# Side-chain swaps in a minibinder against a MarR family regulator

The target was a MarR family transcriptional regulator from Bacillota.

Target sequence: MSDLKFKEINLQKGQFTFLTRICENQGTNQIDLSNLLKVDKTTTTKAIQKLIEAGYIEKKRDDIDKRMWRLYPKEKALKTYTFIIEEENRNIQACINNFSEEEKKLVSKLIKKMRKNIENDWKEIKNF

Starting binder sequence: SILKELEEIEEEVLEKIKDTNLLGTLPFFIKAAIRVRILYEKADKKDKKVVKAIARVHGLIINFFERVEARLEATGAHSD

Structure prediction before any mutation:
């Protein structure tokens, strides 16, 4: 049952988004992650540290630029990420199972339009 | 206070982000975006704590929409 799998996931408030983005961008650094998630550097640092302490990710010095720290998911994070993606896909399929190919493409396009409108509000906030 | 309201929204968003039913939670995130916009219109834009809180919650909401898009695009690409 999916409830059993959810009980195995022990992520603190705010850690979820960082975990999934690190799994999707293996070898990322703290600055790029902060920019990607649009979260300040202090909050990013705290989330990364908690994920390291919980055994989800590790930090390694870059092989070429030893001043740079890179973030990698450990097996625990990859298993959690796979479970999350599988559940997300299952839930979406339940909603759009009978959609035509054109309807599936249109829904995605309309969601992207909504995001773009919301992002425009963000750009106005940043530019002031 | 506006900051307290933003922190409450942030807490709700951080919990809701963990729900893998992305389309089912879409109305919540749309409402959260509107709530944040309303608070931004009322806020003292010189209040650094409020501005930072707005940026954090707004970013979380954008990240959610990107996840929905990614799942829909992947489903469409594998569509039979």
């Amino acid at each position: 049952m999916s409830d059993l799998k959810f009980k195995e996931i022990n992520l603190q408030k705010g850690q979820f988004t960082f975990l999934t983005r690190i799994c999707e961008n293996q070898g990322t650094n703290q600055i790029d992650l902060s920019n990607l998630l649009k979260v300040d550097k202090t909050t990013t640092t705290k989330a990364i540290q908690k994920l390291i302490e919980a055994g989800y990710i590790e930090k390694k010095r870059d092989d070429i630029d030893k001043r740079m720290w890179r973030l990698y998911p450990k097996e625990k994070a990859l298993k959690t990420y796979t479970f999350i993606i599988e559940e997300e896909n299952r839930n979406i399929q339940a909603c759009i199972n009978n959609f035509s190919e054109e309807e599936k493409k249109l829904v995605s396009k309309l969601i992207k339009k909504m995001r773009k409108n919301i992002e425009n509000d963000w750009k106005e906030i940043k530019n002031f | 206070s506006i900051l307290k309201e933003l922190e409450e929204i942030e807490e709700e968003v951080l919990e809701k982000i963990k729900d893998t039913n992305l389309l089912g939670t879409l109305p919540f995130f749309i409402k959260a975006a509107i709530r944040v916009r309303i608070l931004y219109e009322k806020a003292d834009k010189k209040d650094k704590k409020v501005v930072k809180a707005i940026a954090r919650v707004h970013g979380l909401i954008i990240n959610f929409f990107e996840r929905v898009e990614a799942r829909l695009e992947a489903t469409g690409a594998h569509s039979d």

All structures and outcomes here were predicted computationally, and none was tested by experiment.

## Binder helix 1 and the target's C-terminal helix

The first design made the binder swaps E11->L/Y40->M/S79->D. E11 had formed a salt bridge with target K13, Y40 had rested against target I125, and S79 had hydrogen-bonded to target E101. Predicted binding was unchanged, so the starting design remained the running best. L11 still touched K13 without the charge pairing, M40 reached target W122 as well as I125, and D79 put a negative charge beside E101. Gains and losses may have cancelled.

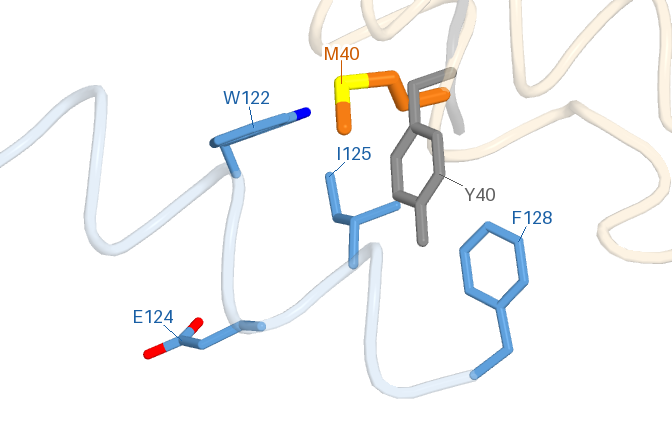
Y40->M near target W122 and I125, with the old side chain gray, the new one orange and target residues blue. Here and below, any dashes link polar atoms that lie close in one sampled model; only those that persist from model to model count as bonds in the text.

Next came E11->F/D80->E, replacing the partner of target K13 and a terminal residue with no lasting target contact. The design came out level in the prediction. F11 only grazed K13 and E80 found no steady partner, suggesting that the salt bridge to K13 contributed little.

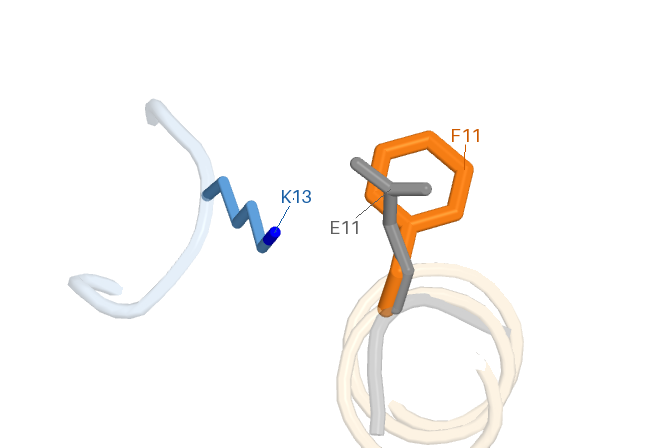
E11->F beside target K13.

In I17->E/Y40->M, the old isoleucine on helix 1 had only brushed target F16 and T17, while the tyrosine on helix 2 lay against target I125. Predicted binding improved, and this became the running best. E17 hydrogen-bonded to T17, and M40 kept the I125 contact. A carboxylate is a good acceptor for a threonine hydroxyl, which offered a plausible explanation, although neither swap was tested alone.

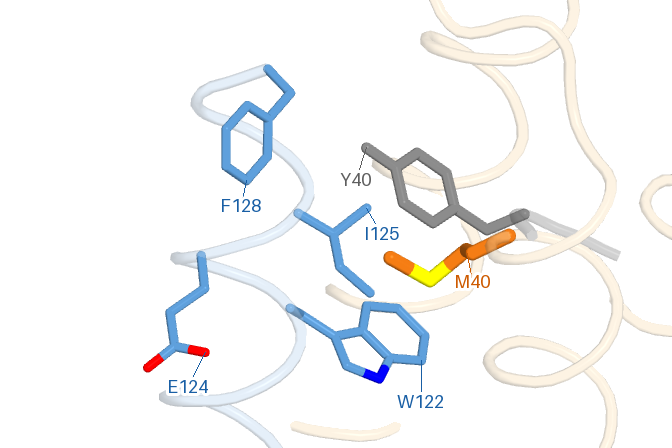
Y40->M with target W122, E124, I125 and F128.

## Around target M114, I118 and W122

I62->E changed a helix 3 residue that had nestled against target R115, I118 and E119. The modelled interface deteriorated, and I62 was retained. E62 formed a salt bridge with target K38, but gave up the old packing and sat near the negative E119. The new charge pair probably could not repay the lost nonpolar contact and the added repulsion.

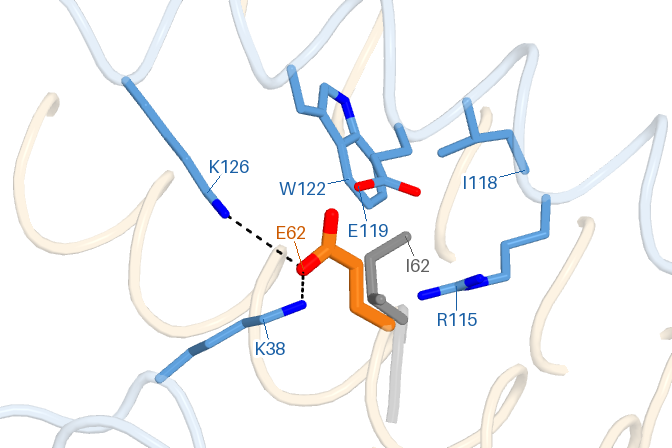
I62->E among target K38, R115, I118 and E119.

On helix 2, I30->V shortened a side chain that touched target M114. The prediction showed no real difference, and the swap was not carried forward. V30 scarcely reached M114, so close contact there appeared dispensable.

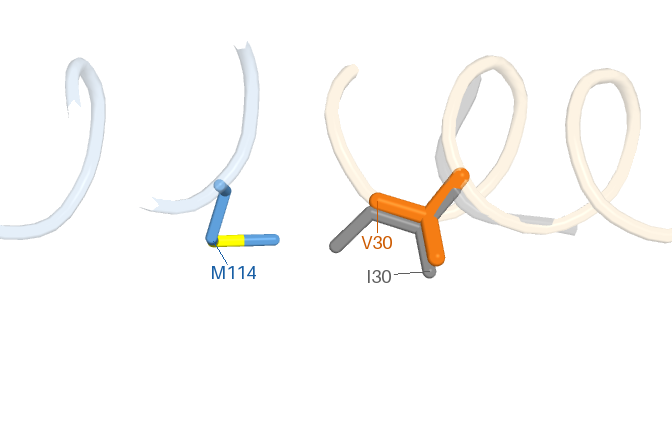
I30->V beside target M114.

The following design combined F29->W/V51->L/H58->Q. Neither F29 on helix 2 nor V51 on helix 3 had held a steady target contact, whereas H58 had leaned on target W122. It was predicted to bind better and became the running best. L51 reached target I125 and F128, Q58 touched target D121 as well as W122, and W29 stayed off the interface. Binder L26 also picked up target I111. The longer leucine plausibly suited the hydrophobic patch at the target's C-terminus, but the gain belonged to the three swaps together.

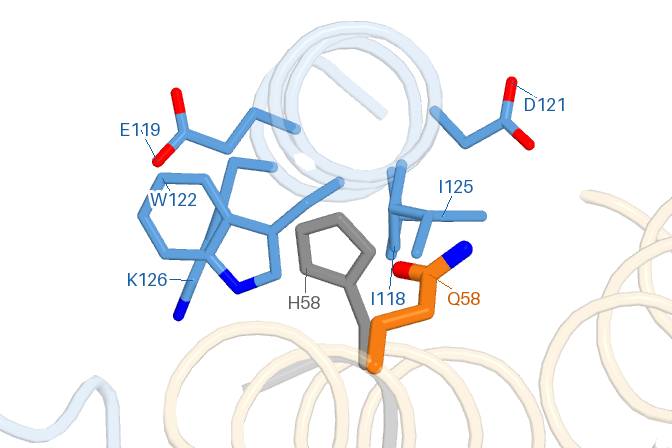
H58->Q near target I118, D121 and W122.

## The binder's tail and the surface around target E88

H78->S altered a residue in the binder's tail that had no consistent partner on the target. Predicted binding stayed about the same, and H78 was kept. Serine found no partner either, as might be expected at a position outside the interface.

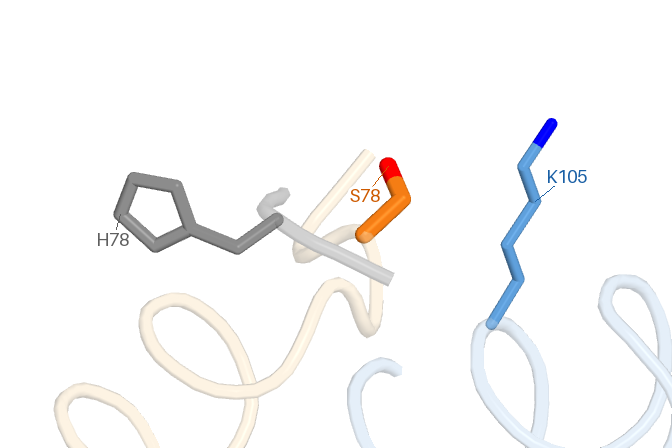
H78->S near target K105, with the old binder laid onto the new pose.

L22->I/F65->Y involved a helix 2 leucine touching target E88 and a helix 3 ring lying across target M114, R115 and I118. The design came out neither ahead nor behind in the prediction and was set aside. I22 added target I92 to the old contact, and Y65 added target I111. Both swaps largely preserved size and character, which may be why the extra contacts made little difference.

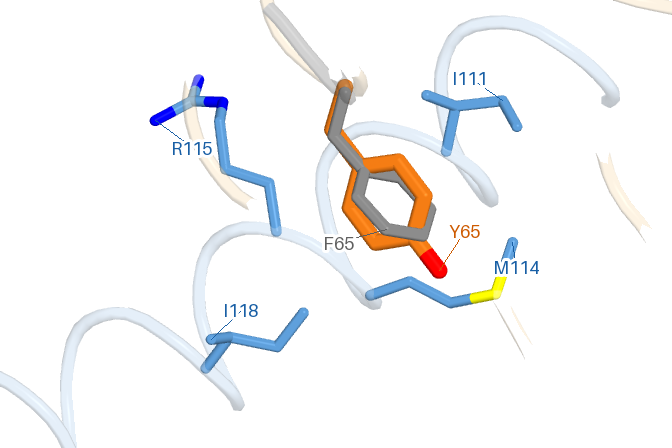
F65->Y against target I111, M114, R115 and I118.

R67->L/R71->W replaced two helix 3 arginines, each salt-bridged to target E88. R67 had also touched target F16, and R71 target I92. Predicted binding was far weaker, and both arginines stayed. L67 hardly met E88. W71 spread over target I85, E88, N89 and I92 and hydrogen-bonded to E88, but the salt bridges were gone, as were some distant contacts with target I125 and F128. The likeliest reading was that E88 needed a positive partner, for which a bulky neutral ring was a poor substitute.

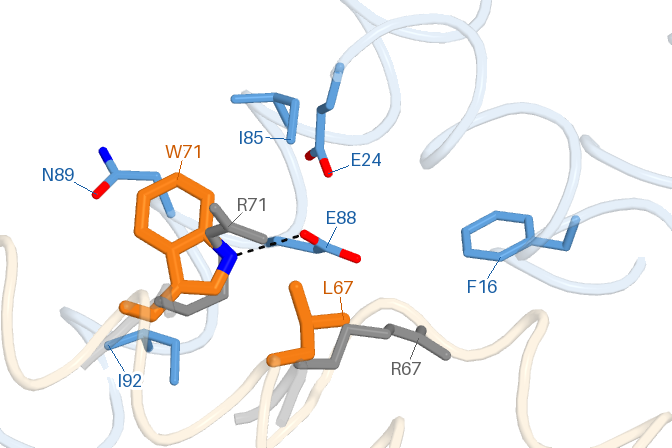
R67->L/R71->W with target F16, I85, E88, N89 and I92.

In L23->V/R56->L/R71->Y, L23 had sat against target I92 and C95, R56 had skimmed target D40 and T43, and R71 had paired with target E88. This design was predicted to bind worse and was dropped. V23 kept the same neighbours, L56 met target V39, and Y71 made the contacts that tryptophan had made. Again a hydrogen bond had replaced a salt bridge to E88, pointing to the lost charge, though the accompanying swaps could have contributed.

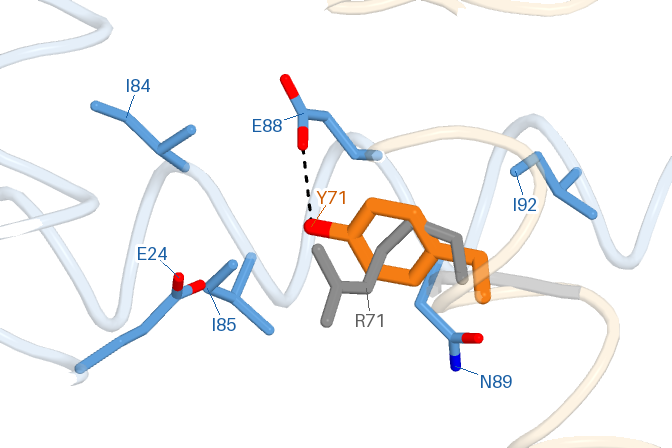
R71->Y with target I85, E88, N89 and I92.

## Binder helix 1 and the middle of helix 3

L14->H/F65->Y paired a swap on helix 1, where L14 touched target K13, with another look at the ring over target M114, R115 and I118. The modelled interface was no better or worse, and the running best stood. H14 reached target G14 as well as K13, and Y65 again added target I111. Position 65 seemed to accept either aromatic ring.

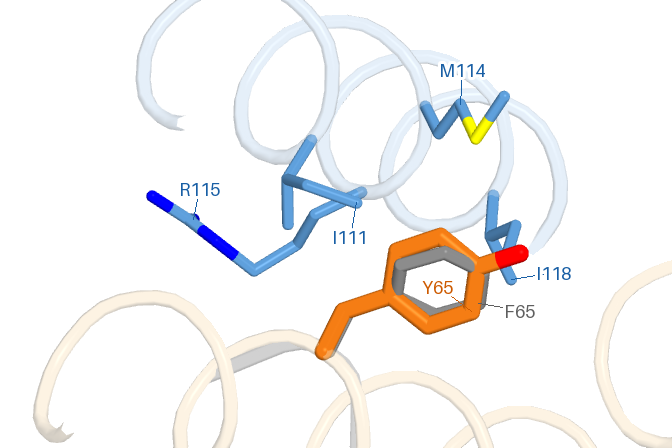
F65->Y beside target I111, M114, R115 and I118.

V68->E changed a helix 3 valine that rested on target I111. Predicted binding was reduced, so valine was retained. E68 still touched I111, but now presented a carboxylate to a hydrocarbon side chain. Taking a charge partly out of water without giving it a partner is costly, and that probably explained the result.

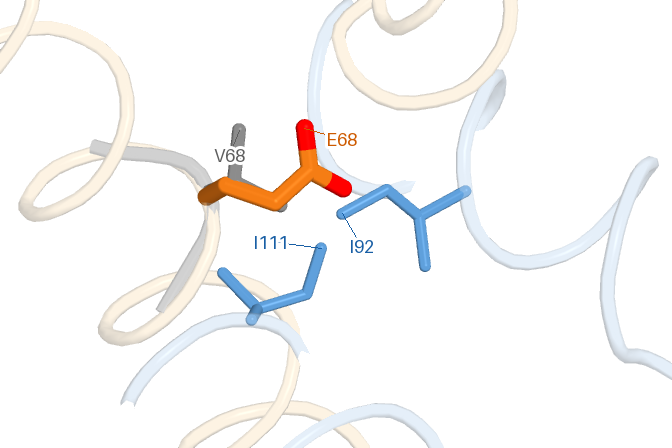
V68->E near target I92 and I111.

With L14->V/N63->E, the residues replaced were the leucine against target K13 and an asparagine that hydrogen-bonded to the backbone of target L37. The design came out behind in the prediction and was not kept. V14 still touched K13. E63 touched target T17 and L37 and formed a salt bridge with target R21, but the backbone bond disappeared, as did binder E11's salt bridge to K13. Glutamate cannot donate a hydrogen bond as asparagine does, which may have mattered, though the swaps were not separated.

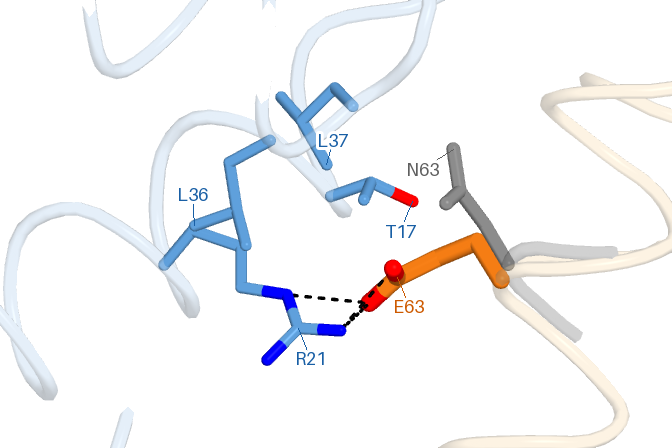
N63->E among target T17, R21, L36 and L37.

L14->N/M40->H/A55->G placed a swap on each helix. L14 had touched target K13, M40 had covered target D121 and I125, and A55 had lightly met target W122, I125 and K126. The modelled interface deteriorated, leaving the running best in place. N14 kept K13, H40 kept only I125, and G55 grazed target K38. Binder L51 and I54 both lost I125. Poorer hydrophobic cover and glycine's tendency to destabilize helices were both possible causes.

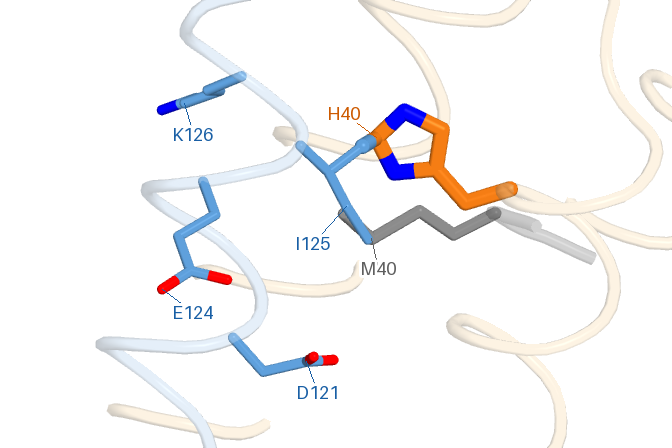
M40->H near target D121, E124 and I125.

## Around target N89, Q93 and F6

Near the end of helix 3, T75->N replaced a threonine that lay against target Q93. Predicted binding was stronger, and the design became the running best. N75 hydrogen-bonded to target N89 and Q93 and also touched target I92. Nearby, binder L72 gained target I96, and binder A77 gained target K104. As the only swap, it earned the credit, probably because its amide could both donate and accept hydrogen bonds among the target's amides.

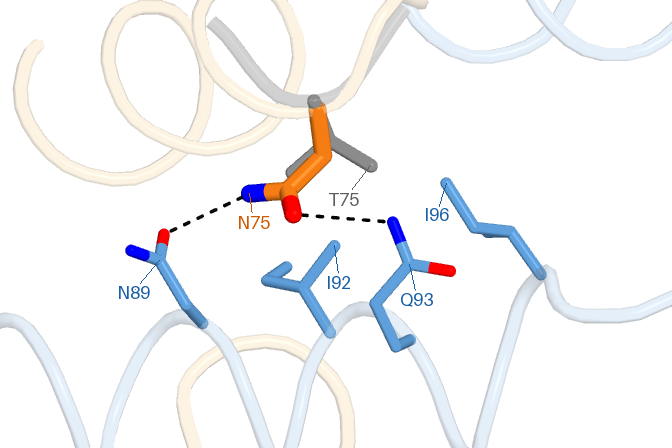
T75->N with target N89, I92, Q93 and I96.

K18->I/Q58->K changed a helix 1 lysine lying along target F6 and F16, and the glutamine touching target D121 and W122. The pair was predicted to bind worse and was discarded. I18 kept both aromatic neighbours, while K58 kept W122 but lost D121 instead of forming a salt bridge with it. Binder M40 also lost D121, and binder L51 lost target I125. Looser packing along that target helix may have been responsible, but neither swap could be singled out.

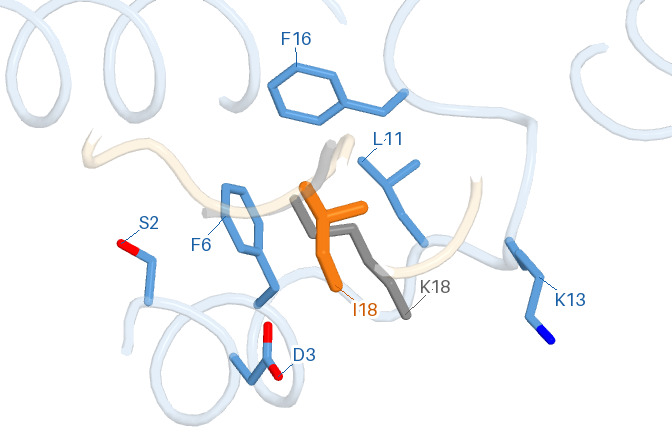
K18->I near target F6, L11, K13 and F16.

T20->S lay in the loop between binder helices 1 and 2. T20 had touched target F6, I84, E87 and E88, and hydrogen-bonded to target N91 through both backbone and side chain. Predicted binding was unchanged, and T20 stayed. S20 preserved the bonds to N91 but kept only E87 among the packing contacts, suggesting that threonine's methyl group added little.

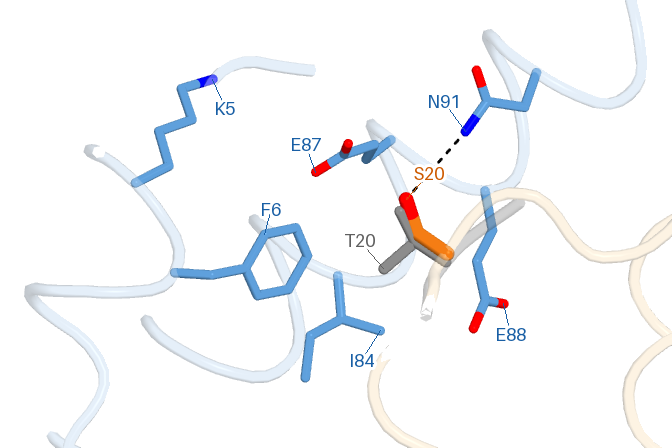
T20->S among target F6, I84, E87, E88 and N91.

## The interface as a whole

The best design overall carried I17->E/F29->W/Y40->M/V51->L/H58->Q/T75->N. It was predicted to bind far better than the start, and its interface was modelled with confidence.

Final binder sequence: SILKELEEIEEEVLEKEKDTNLLGTLPFWIKAAIRVRILMEKADKKDKKVLKAIARVQGLIINFFERVEARLEANGAHSD

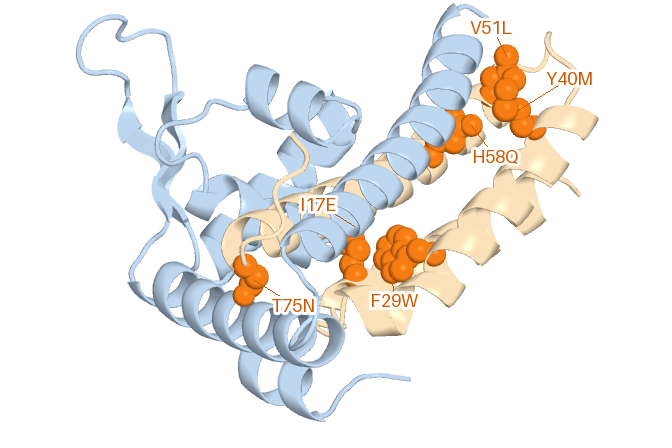
The whole final complex, with the target pale blue, the binder pale orange and side chains that differ from the start as orange spheres.

The predictions favored a hydrophobic binder face along the target's C-terminal helix: valine at 68 against target I111, isoleucine at 62 against target I118, and phenylalanine or tyrosine at 65 between them. Binder M40, L51 and I54 extended that face to target I125, with L51 also reaching target F128 and binder Q58 lying on target D121 and W122. The swaps at 40, 51 and 58 were supported only in combinations.

Around this face, the predictions favored matched polar groups: binder R67 and R71 at target E88, and binder N75 at target N89 and Q93. Less direct evidence supported a hydrogen-bond donor at binder position 63 for the backbone of target L37, and glutamate at 17 for target T17. Binder positions 11, 20, 30 and 78 tolerated the swaps tried.

The predictions disfavored glutamate at binder positions 62 and 68, and combinations that traded the arginines facing target E88 for neutral bulk. A new salt bridge or a wider contact patch was no assurance of better predicted binding when it displaced chemistry that already suited the target.